# Mutational analysis of a minibinder against isopentenyl-diphosphate Delta-isomerase

The target is isopentenyl-diphosphate Delta-isomerase from Morganellaceae: MEDNLILVNENDIPVGTMSKLLAHQLGNLHRAFSVFIFNPNGDLLIQQRAFHKYHSAGQWANSCCSHPKPGEETQEAAKRRLNEELGFTTDLEHVGSLIYRAEVSGGLIEHEYDHLFVGYYNQDFKVNLDEVAATRWVSIEQLTHEIELNRNQFTPWLRKILEKYPSLKFN

The starting design is a 65-residue minibinder: EIVALTPEQLEIVDRLYQQGKGERVLRMYRKMFRKNGGHFTRESLDEYFELLRRFLEGDEDADNF

Folding the sequences together gives this model.
Amino acid sequence: MEDNLILVNENDIPVGTMSKLLAHQLGNLHRAFSVFIFNPNGDLLIQQRAFHKYHSAGQWANSCCSHPKPGEETQEAAKRRLNEELGFTTDLEHVGSLIYRAEVSGGLIEHEYDHLFVGYYNQDFKVNLDEVAATRWVSIEQLTHEIELNRNQFTPWLRKILEKYPSLKFN
Amino acid sequence: EIVALTPEQLEIVDRLYQQGKGERVLRMYRKMFRKNGGHFTRESLDEYFELLRRFLEGDEDADNF
Repeated sequence: MEDNLILVNENDIPVGTMSKLLAHQLGNLHRAFSVFIFNPNGDLLIQQRAFHKYHSAGQWANSCCSHPKPGEETQEAAKRRLNEELGFTTDLEHVGSLIYRAEVSGGLIEHEYDHLFVGYYNQDFKVNLDEVAATRWVSIEQLTHEIELNRNQFTPWLRKILEKYPSLKFN
Repeated sequence: EIVALTPEQLEIVDRLYQQGKGERVLRMYRKMFRKNGGHFTRESLDEYFELLRRFLEGDEDADNF
């Protein structure tokens, strides 16, 4: 139980705050973000979540996903977490949003107003190994194929986002 | 290097958090990470998850490594 989340309504209007655990126990809709970093070849940077994470430990996800703190602007939170987890910064473009709801193990519920950001990077970086177990660049075609073959190795939200935005085309 | 987890391994951490044992998970993770020079191999990752499984099942000494 580490951080308070921003509770929102379906229009992304703040309605309160709640601890991370309680929000997932009750299924309250809360603000979140997902960052997608591409290189010049069009490959996506994906991360393997550290093996101690609160949920989805060791699963593969998009480049960075987390929650703004109460009072924090979402784009600023996305830039902050990108740097904290992957060790670099880049410009991020807000490209869309979705409301995501999934039941996860233990009766917890992930219910997020998820803001989607795209950025570009092609240099070396050094991950925070407390947060991120591994990274790799993958084409969207290969990623889709891997998800089809090994669904449980990838986070539910990555699959949901790909369902809404095939090939991660955000227009 | 891609390290695939078994279905059991994917659930162990969640189950420990549900028991209120998340701080112990973090401490065991950092201890194993340090023991292995700041990285995981398949072998050390499997060892870490086996220790977590023993801890989940009540072996309070699983973090003595």

The site centres on the target loop from Ala50 to Ala57, flanked by target residues Gln48, Trp60, Ser105, Gly106, Leu129, Asp130, Arg136 and Gln153. The binder meets it with an N-terminal loop and three helices. Structures and binding outcomes alike are computer predictions, not measurements.

Each mutant is made from, and compared with, the best design so far, called the working design. Residues belong to the binder unless assigned to the target.

## 1. Positions 4 and 18

Tyrosine in place of Ala4, with glutamate in place of Gln18, is predicted to bind far better. In the N-terminal loop, Ala4 only grazes target Gln153, whereas Tyr4 lies against target Trp60, Asn150 and Gln153 and hydrogen-bonds to target Glu146. Position 18, in helix 1, touches target Gly106 before and after. The contacts suggest that the large ring supplies the gain, although neither mutation is tested alone. Both are carried forward.

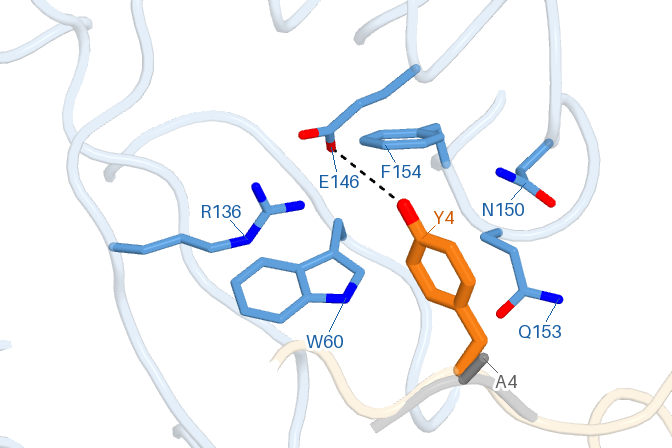
Tyrosine (orange) in place of Ala4 (gray), with target residues including Trp60, Glu146, Asn150 and Gln153 in blue. Here and below, any dashes link polar atoms that lie close in one sampled model; some don't hold up in repeat predictions, and the text doesn't count them.

## 2. Positions 4 and 10

Relative to the working design, the mutant with asparagine in place of Tyr4 and phenylalanine in place of Leu10 probably binds far worse. Asn4 hydrogen-bonds to target Trp60 and touches target Gln153, but no longer reaches target Glu146 or Asn150. Position 10, in helix 1, trades target Asn152 for target Gly58, Gln59 and Gln153. Val13 also leaves target Ala57 and Tyr48 leaves target Phe51, suggesting that the binder sits differently.

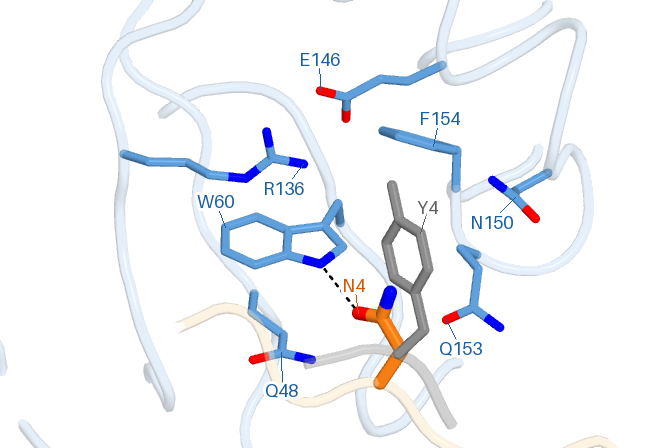
Asparagine in place of Tyr4, near target Trp60, Glu146 and Gln153.

## 3. Positions 2 and 13

Against the working design, the mutant with glutamate in place of Ile2 and threonine in place of Val13 is probably the weaker binder. Ile2 rests on target Arg136, but Glu2 finds no lasting partner despite its complementary charge. In helix 1, Thr13 keeps target Ala57 and loses target His52. Tyr4 and Tyr48 also shed some packing. Both mutations make a hydrophobic side chain polar, which may account for the decline.

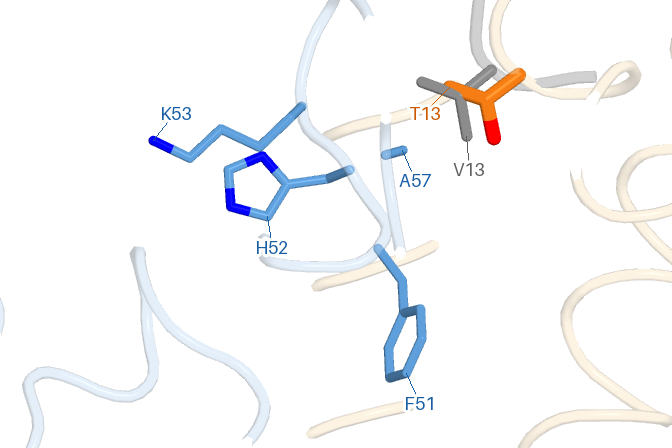
Threonine in place of Val13, near target His52 and Ala57.

## 4. Positions 3 and 13

Isoleucine in place of Val3 and aspartate in place of Val13 give a far worse predicted binder, which cannot be placed reliably on the target. Val3 hydrogen-bonds to target Gln48 through the backbone, as isoleucine also could. The likelier cause is Asp13, which brings a charge to where valine lies against target His52 and Ala57.

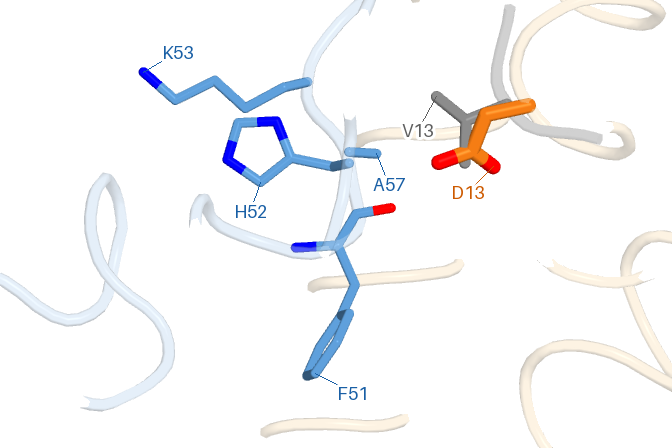
Aspartate in place of Val13, with target Phe51, His52, Lys53 and Ala57.

## 5. Positions 3 and 25

What alanine in place of both Val3 and Val25 produces is much weaker predicted binding, with no dependable arrangement of the complex. In the working design, Val3 bonds to target Gln48 and Val25, in helix 2, helps enclose target His52. Alanine may leave that ring less covered, or make the N-terminal loop less inclined to stay extended.

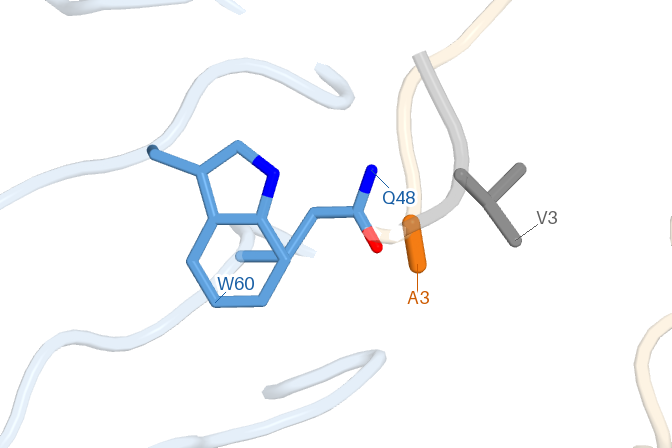
Alanine in place of Val3, near target Gln48 and Trp60.

## 6. Positions 13 and 48

This mutant has tryptophan in place of Val13 and lysine in place of Tyr48. Predicted affinity falls sharply, and the binding geometry becomes uncertain. Tryptophan may be too large for the space beside target His52 and Ala57. Lysine removes from helix 3 a tyrosine that both leans on target Phe51 and hydrogen-bonds to its backbone.

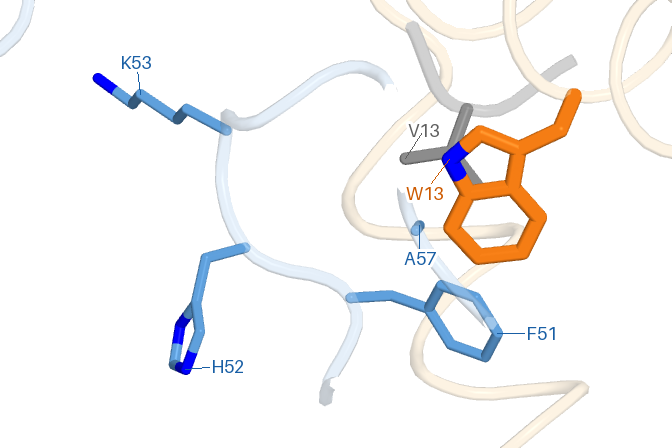
Tryptophan in place of Val13, near target Phe51, His52 and Ala57.

## 7. Positions 3 and 14

For leucine in place of Val3 and glutamate in place of Asp14, the prediction is worse binding. Leu3 keeps the backbone bond to target Gln48 and adds contact with target Phe51. In helix 1, the longer Glu14 still touches target Gly106 but loses aspartate's hydrogen bond to target Ser105. Leu5 and Leu10 gain target Ala57, while Tyr4 stops packing against target Asn150 and Gln153, and Leu5 loses its backbone bond to the latter. The losses apparently outweigh the gains.

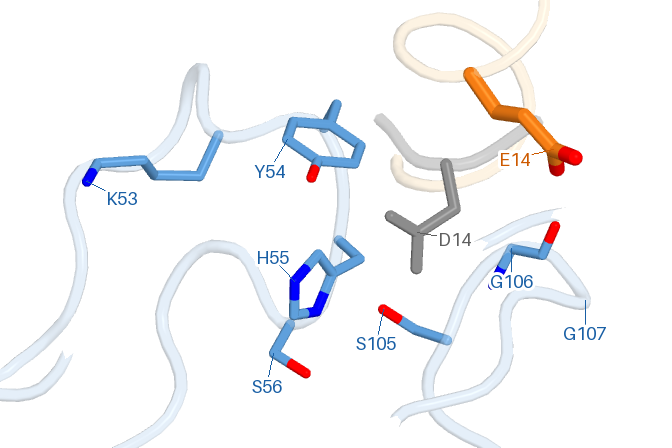
Glutamate in place of Asp14, near target Ser105 and Gly106.

## 8. Positions 45 and 49

Compared with the working design, the mutant with phenylalanine in place of Leu45 and arginine in place of Phe49 probably binds far worse. Both original residues extend from helix 3 onto target Phe51. No trustworthy complex emerges, but added bulk and a positive charge plausibly disrupt the hydrophobic surroundings of that ring.

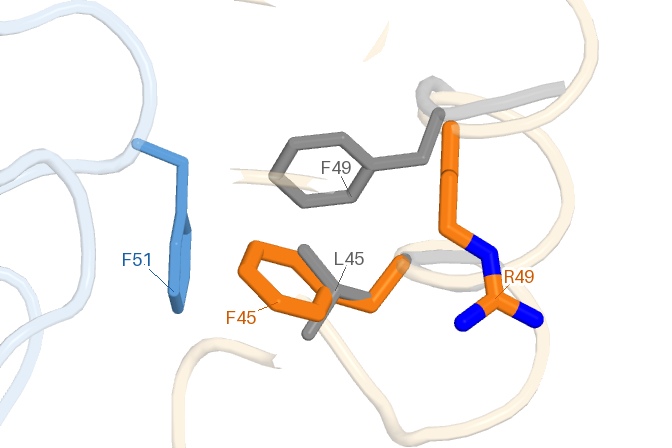
Phenylalanine in place of Leu45 and arginine in place of Phe49, superimposed on the working design's pose beside target Phe51.

## 9. Positions 2 and 4

With glutamate in place of Ile2 and glutamine in place of Tyr4, the mutant is probably a much weaker binder than the working design. Here Glu2 does form a salt bridge with target Arg136, and also touches target Trp60. Gln4, however, retains only target Gln153 among tyrosine's partners. The new charge pair seems unable to compensate for the missing aromatic surface.

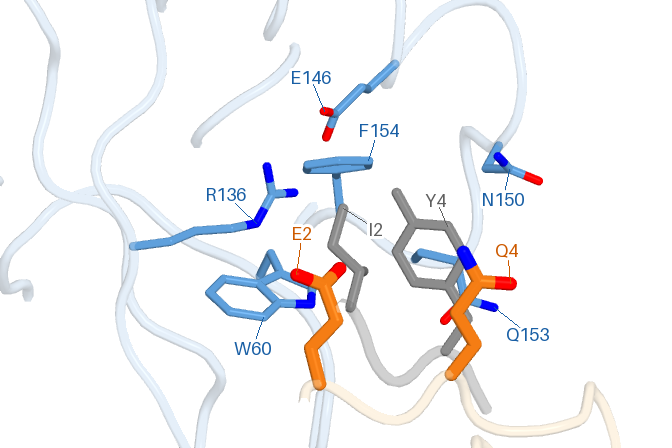
Glutamine in place of Tyr4 and glutamate in place of Ile2, near target Trp60, Arg136 and Gln153.

## 10. Positions 26 and 29

Phenylalanine in place of Leu26 and leucine in place of Tyr29 make a far worse predicted binder, with no settled position on the target. Both original helix 2 residues lie against target His52, and Tyr29 also touches target Phe51 and hydrogen-bonds to the backbone of target Leu129. A leucine side chain cannot supply that bond, and Phe26 may crowd the histidine.

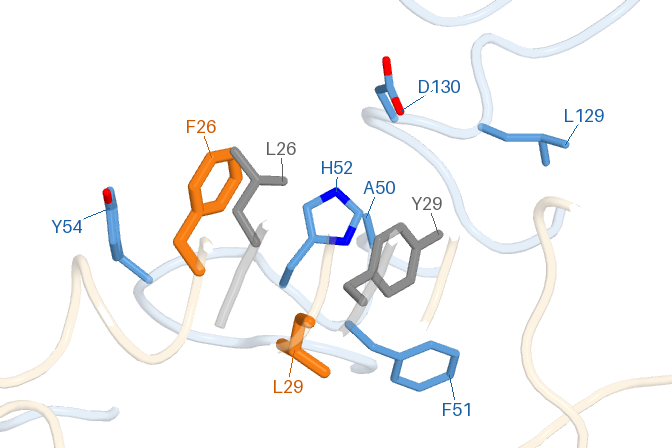
Leucine in place of Tyr29 and phenylalanine in place of Leu26, near target Phe51, His52 and Leu129.

## 11. Positions 2 and 4

What glutamate in place of Ile2 and isoleucine in place of Tyr4 produce is far weaker computed binding. The mutant's contacts cannot be assigned with confidence. Isoleucine has neither the flat ring that meets target Trp60 nor a hydroxyl for target Glu146, so hydrophobicity alone may not suffice at position 4, although Glu2 could share the blame.

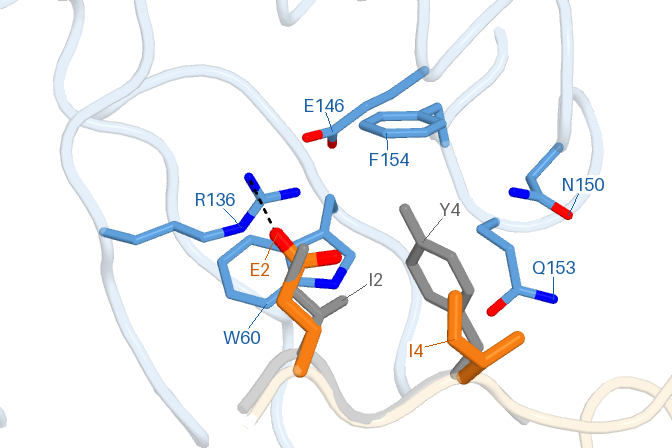
Isoleucine in place of Tyr4 and glutamate in place of Ile2, near target Trp60, Arg136 and Glu146.

## 12. Positions 13 and 29

This mutant carries glutamine in place of Val13 and asparagine in place of Tyr29. Expected affinity drops steeply, and no well-defined complex forms in the prediction. Val13 and Tyr29 approach target His52 from different helices. Polar amides probably cover it poorly, and asparagine is likely too short to reach the backbone of target Leu129.

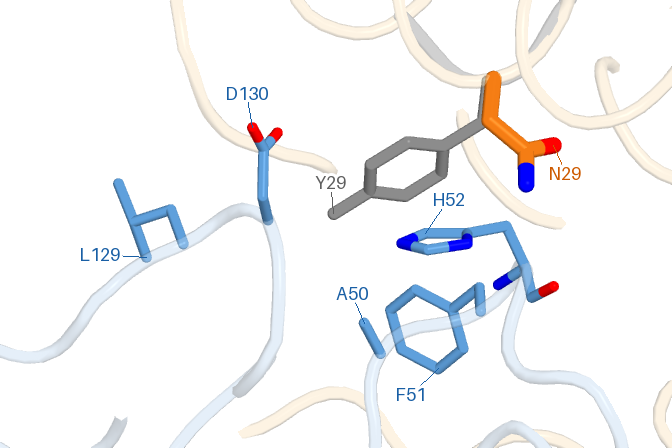
Asparagine in place of Tyr29, superimposed on the working design's pose near target Phe51, His52 and Leu129.

## 13. Positions 3, 14 and 22

For isoleucine in place of Val3, glutamate in place of Asp14 and proline in place of Gly22, the prediction is essentially no difference. Ile3 preserves the backbone bond to target Gln48, Glu14 touches target Ser105 without hydrogen-bonding, and position 22, in helix 2, still has no steady partner. Tyr17 loses target Lys53, while Val13, Leu16 and Tyr29 gain target Ser56, His52 and Ala50, respectively. The working design is retained. Tolerance of Ile3 here further implicates Asp13 in mutant 4.

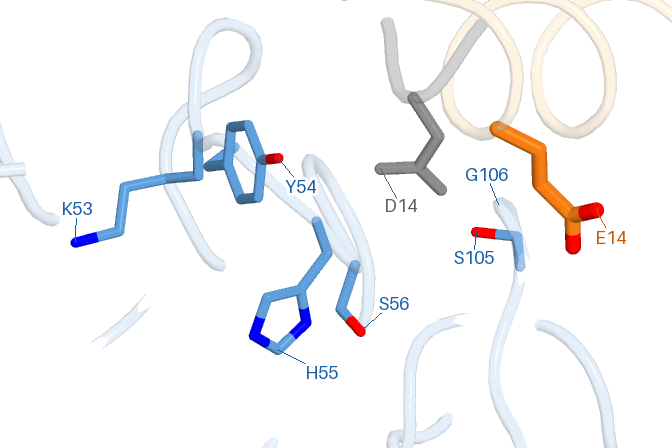
Glutamate in place of Asp14, with target His55, Ser56, Ser105 and Gly106.

## 14. Positions 4 and 26

Relative to the working design, the mutant with histidine in place of Tyr4 and phenylalanine in place of Leu26 probably binds far worse, and its placement is unresolved. Histidine's smaller ring may not span target Trp60 and Glu146 as tyrosine does. Phe26, replacing a leucine that touches target His52, also occurs in mutant 10, so either mutation could be responsible.

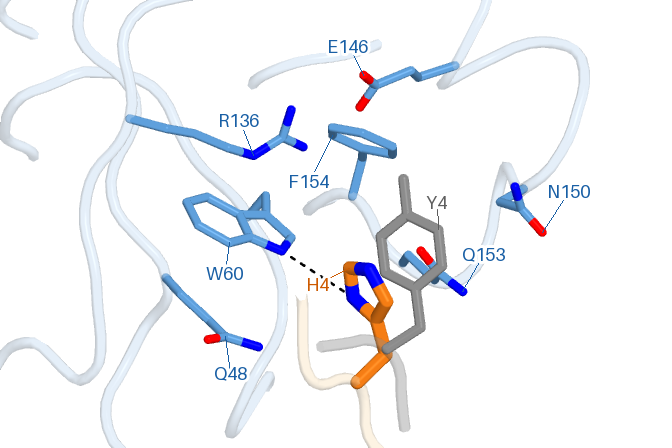
Histidine in place of Tyr4, near target Trp60, Glu146 and Gln153.

## 15. Positions 3 and 17

Set against the working design, the mutant with glutamate in place of Val3 and methionine in place of Tyr17 is probably the weaker binder by far. It adopts no convincing bound orientation. Tyr17, in helix 1, lies along target Lys53 and Tyr54 and hydrogen-bonds to the backbone of target His52, a combination methionine is unlikely to reproduce. Glu3 may also bring an unfavourable charge near target Phe51.

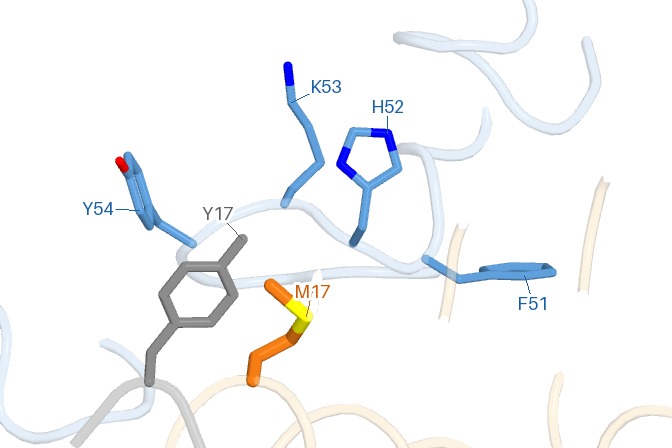
Methionine in place of Tyr17, near target His52, Lys53 and Tyr54.

## 16. Positions 10 and 13

Tyrosine in place of Leu10 and isoleucine in place of Val13 yield a far worse predicted binder. Tyr10 leaves target Asn152 to lie against target Ala57 and bond to its backbone, while Ile13 keeps only target His52. Hydrogen bonds from Leu5 to target Gln153 and from Asp14 to target Ser105 disappear, as does Tyr4's contact with target Asn150. Enlarging neighbours on one face of helix 1 may displace the surrounding interface.

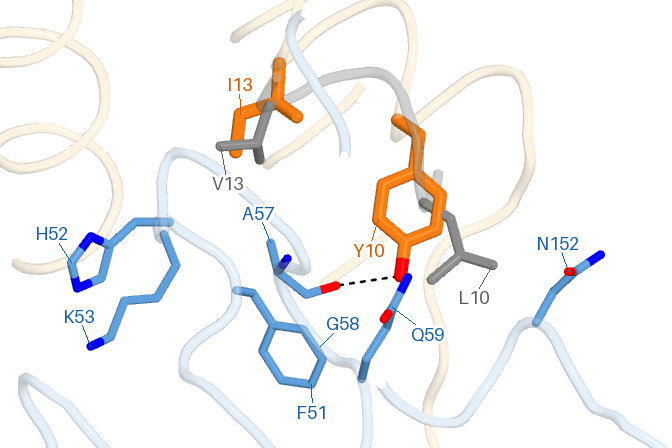
Tyrosine in place of Leu10 and isoleucine in place of Val13, near target His52, Ala57 and Asn152.

## 17. Positions 7 and 33

What aspartate in place of Pro7 and arginine in place of Phe33 produce is much tighter predicted binding. In helix 1, Pro7 scarcely reaches target Asn152, whereas Asp7 hydrogen-bonds to it. In helix 2, Arg33 preserves phenylalanine's packing against target Leu129, adding a hydrogen bond to that residue's backbone and a salt bridge with target Asp130. Arginine's aliphatic stem and charged tip appear well matched to this mixed patch, though Asp7 may contribute too. Both mutations enter the working design.

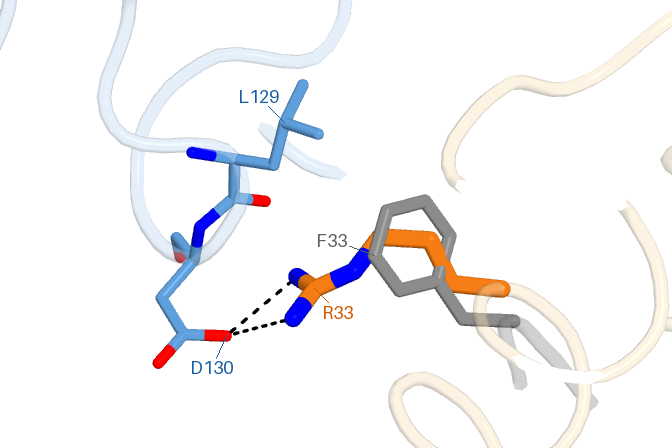
Arginine in place of Phe33, beside target Leu129 and Asp130.

## 18. Positions 1, 4 and 33

This mutant has aspartate in place of Glu1, asparagine in place of Tyr4 and tyrosine in place of Arg33. Modelled affinity worsens greatly. Position 1 makes no stable contact in either form. Asn4 again bonds to target Trp60 but loses target Glu146 and Asn150. Tyr33 stays against target Leu129 without arginine's hydrogen bond or salt bridge. Both losses probably matter, and a new contact between Tyr29 and target Ala50 does not offset them.

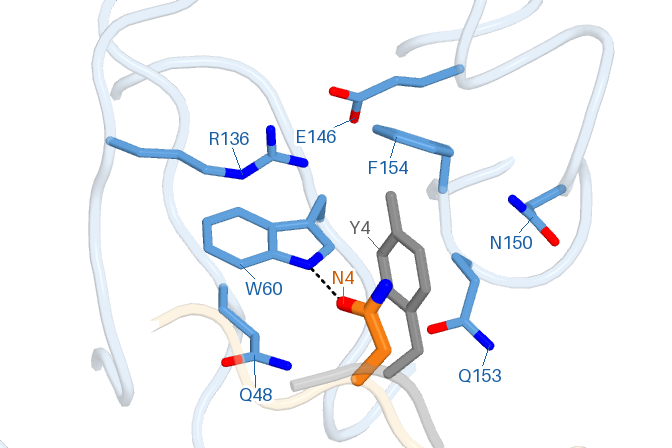
Asparagine in place of Tyr4, with target Trp60, Glu146, Asn150 and Gln153.

## 19. Positions 3, 13 and 18

For leucine in place of both Val3 and Val13, with tyrosine in place of Glu18, the prediction is better binding. Leu3 keeps its backbone bond to target Gln48 and adds packing against target Phe51. Leu13 retains target His52 but not Ala57, and Tyr18 gives up target Gly106 without finding a steady partner.

Elsewhere, Ile2 gains target Trp60, Leu5 shifts from target Gly58 to Ala57, and Asp14 bonds to the backbone of target Gly106, while Tyr4 loses target Glu146 and Asn150. Better coverage of target Phe51 may help, but Leu3 also occurs in the unfavourable mutant 7, and the contacts do not fully explain the gain. All three mutations are kept.

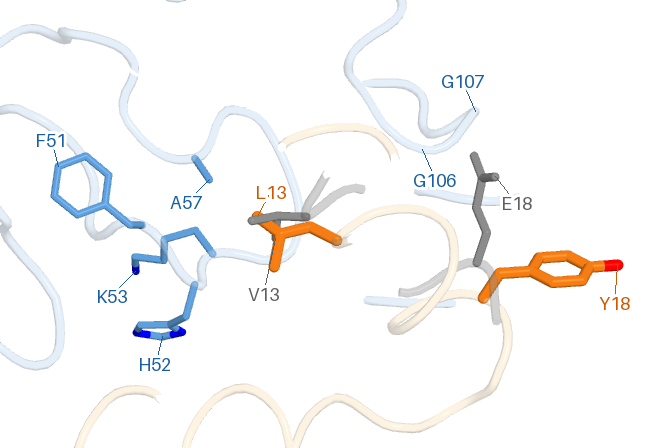
Leucine in place of Val13 and tyrosine in place of Glu18, near target His52, Ala57 and Gly106.

## The final design

Mutant 19 is the best design overall and is predicted to bind far better than the start: EILYLTDEQLEILDRLYYQGKGERVLRMYRKMRRKNGGHFTRESLDEYFELLRRFLEGDEDADNF

It differs from the starting sequence at Leu3, Tyr4, Asp7, Leu13, Tyr18 and Arg33, and its interface is modelled with confidence.

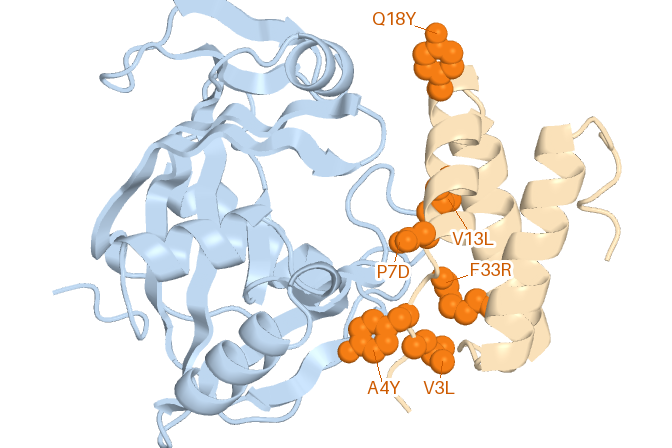
The final complex, with the target pale blue, the binder pale orange and side chains that differ from the start as orange spheres.

## What the target asks of a binder

The predictions favour a hydrophobic enclosure for target Phe51 and His52. Leu3, Leu5 and Leu45 meet the former, and Leu13, Val25 and Leu26 the latter. Tyr29 touches both, and it and Tyr17 combine ring packing with hydrogen bonds to the target backbone. Position 13 fares best with valine or leucine.

At one edge, the predictions favour tyrosine at position 4 and isoleucine at position 2. Every mutant that replaces Tyr4 fares far worse, although it holds only target Gln153 in the final complex, so its bond to target Glu146 seems dispensable. At the other edge, they favour positive charge beside target Asp130, supplied by Arg30 and Arg33. Aspartate at position 14 appears to suit target Ser105 and Gly106.

Because the mutations come in combinations, the cautions are inferences. The predictions disfavour polar, charged or very large residues at position 13, aromatic rings at positions 10 and 26, glutamate at positions 2 and 3, removal of Tyr17 or Tyr29, and charged residues on the face of helix 3 that points toward target Phe51.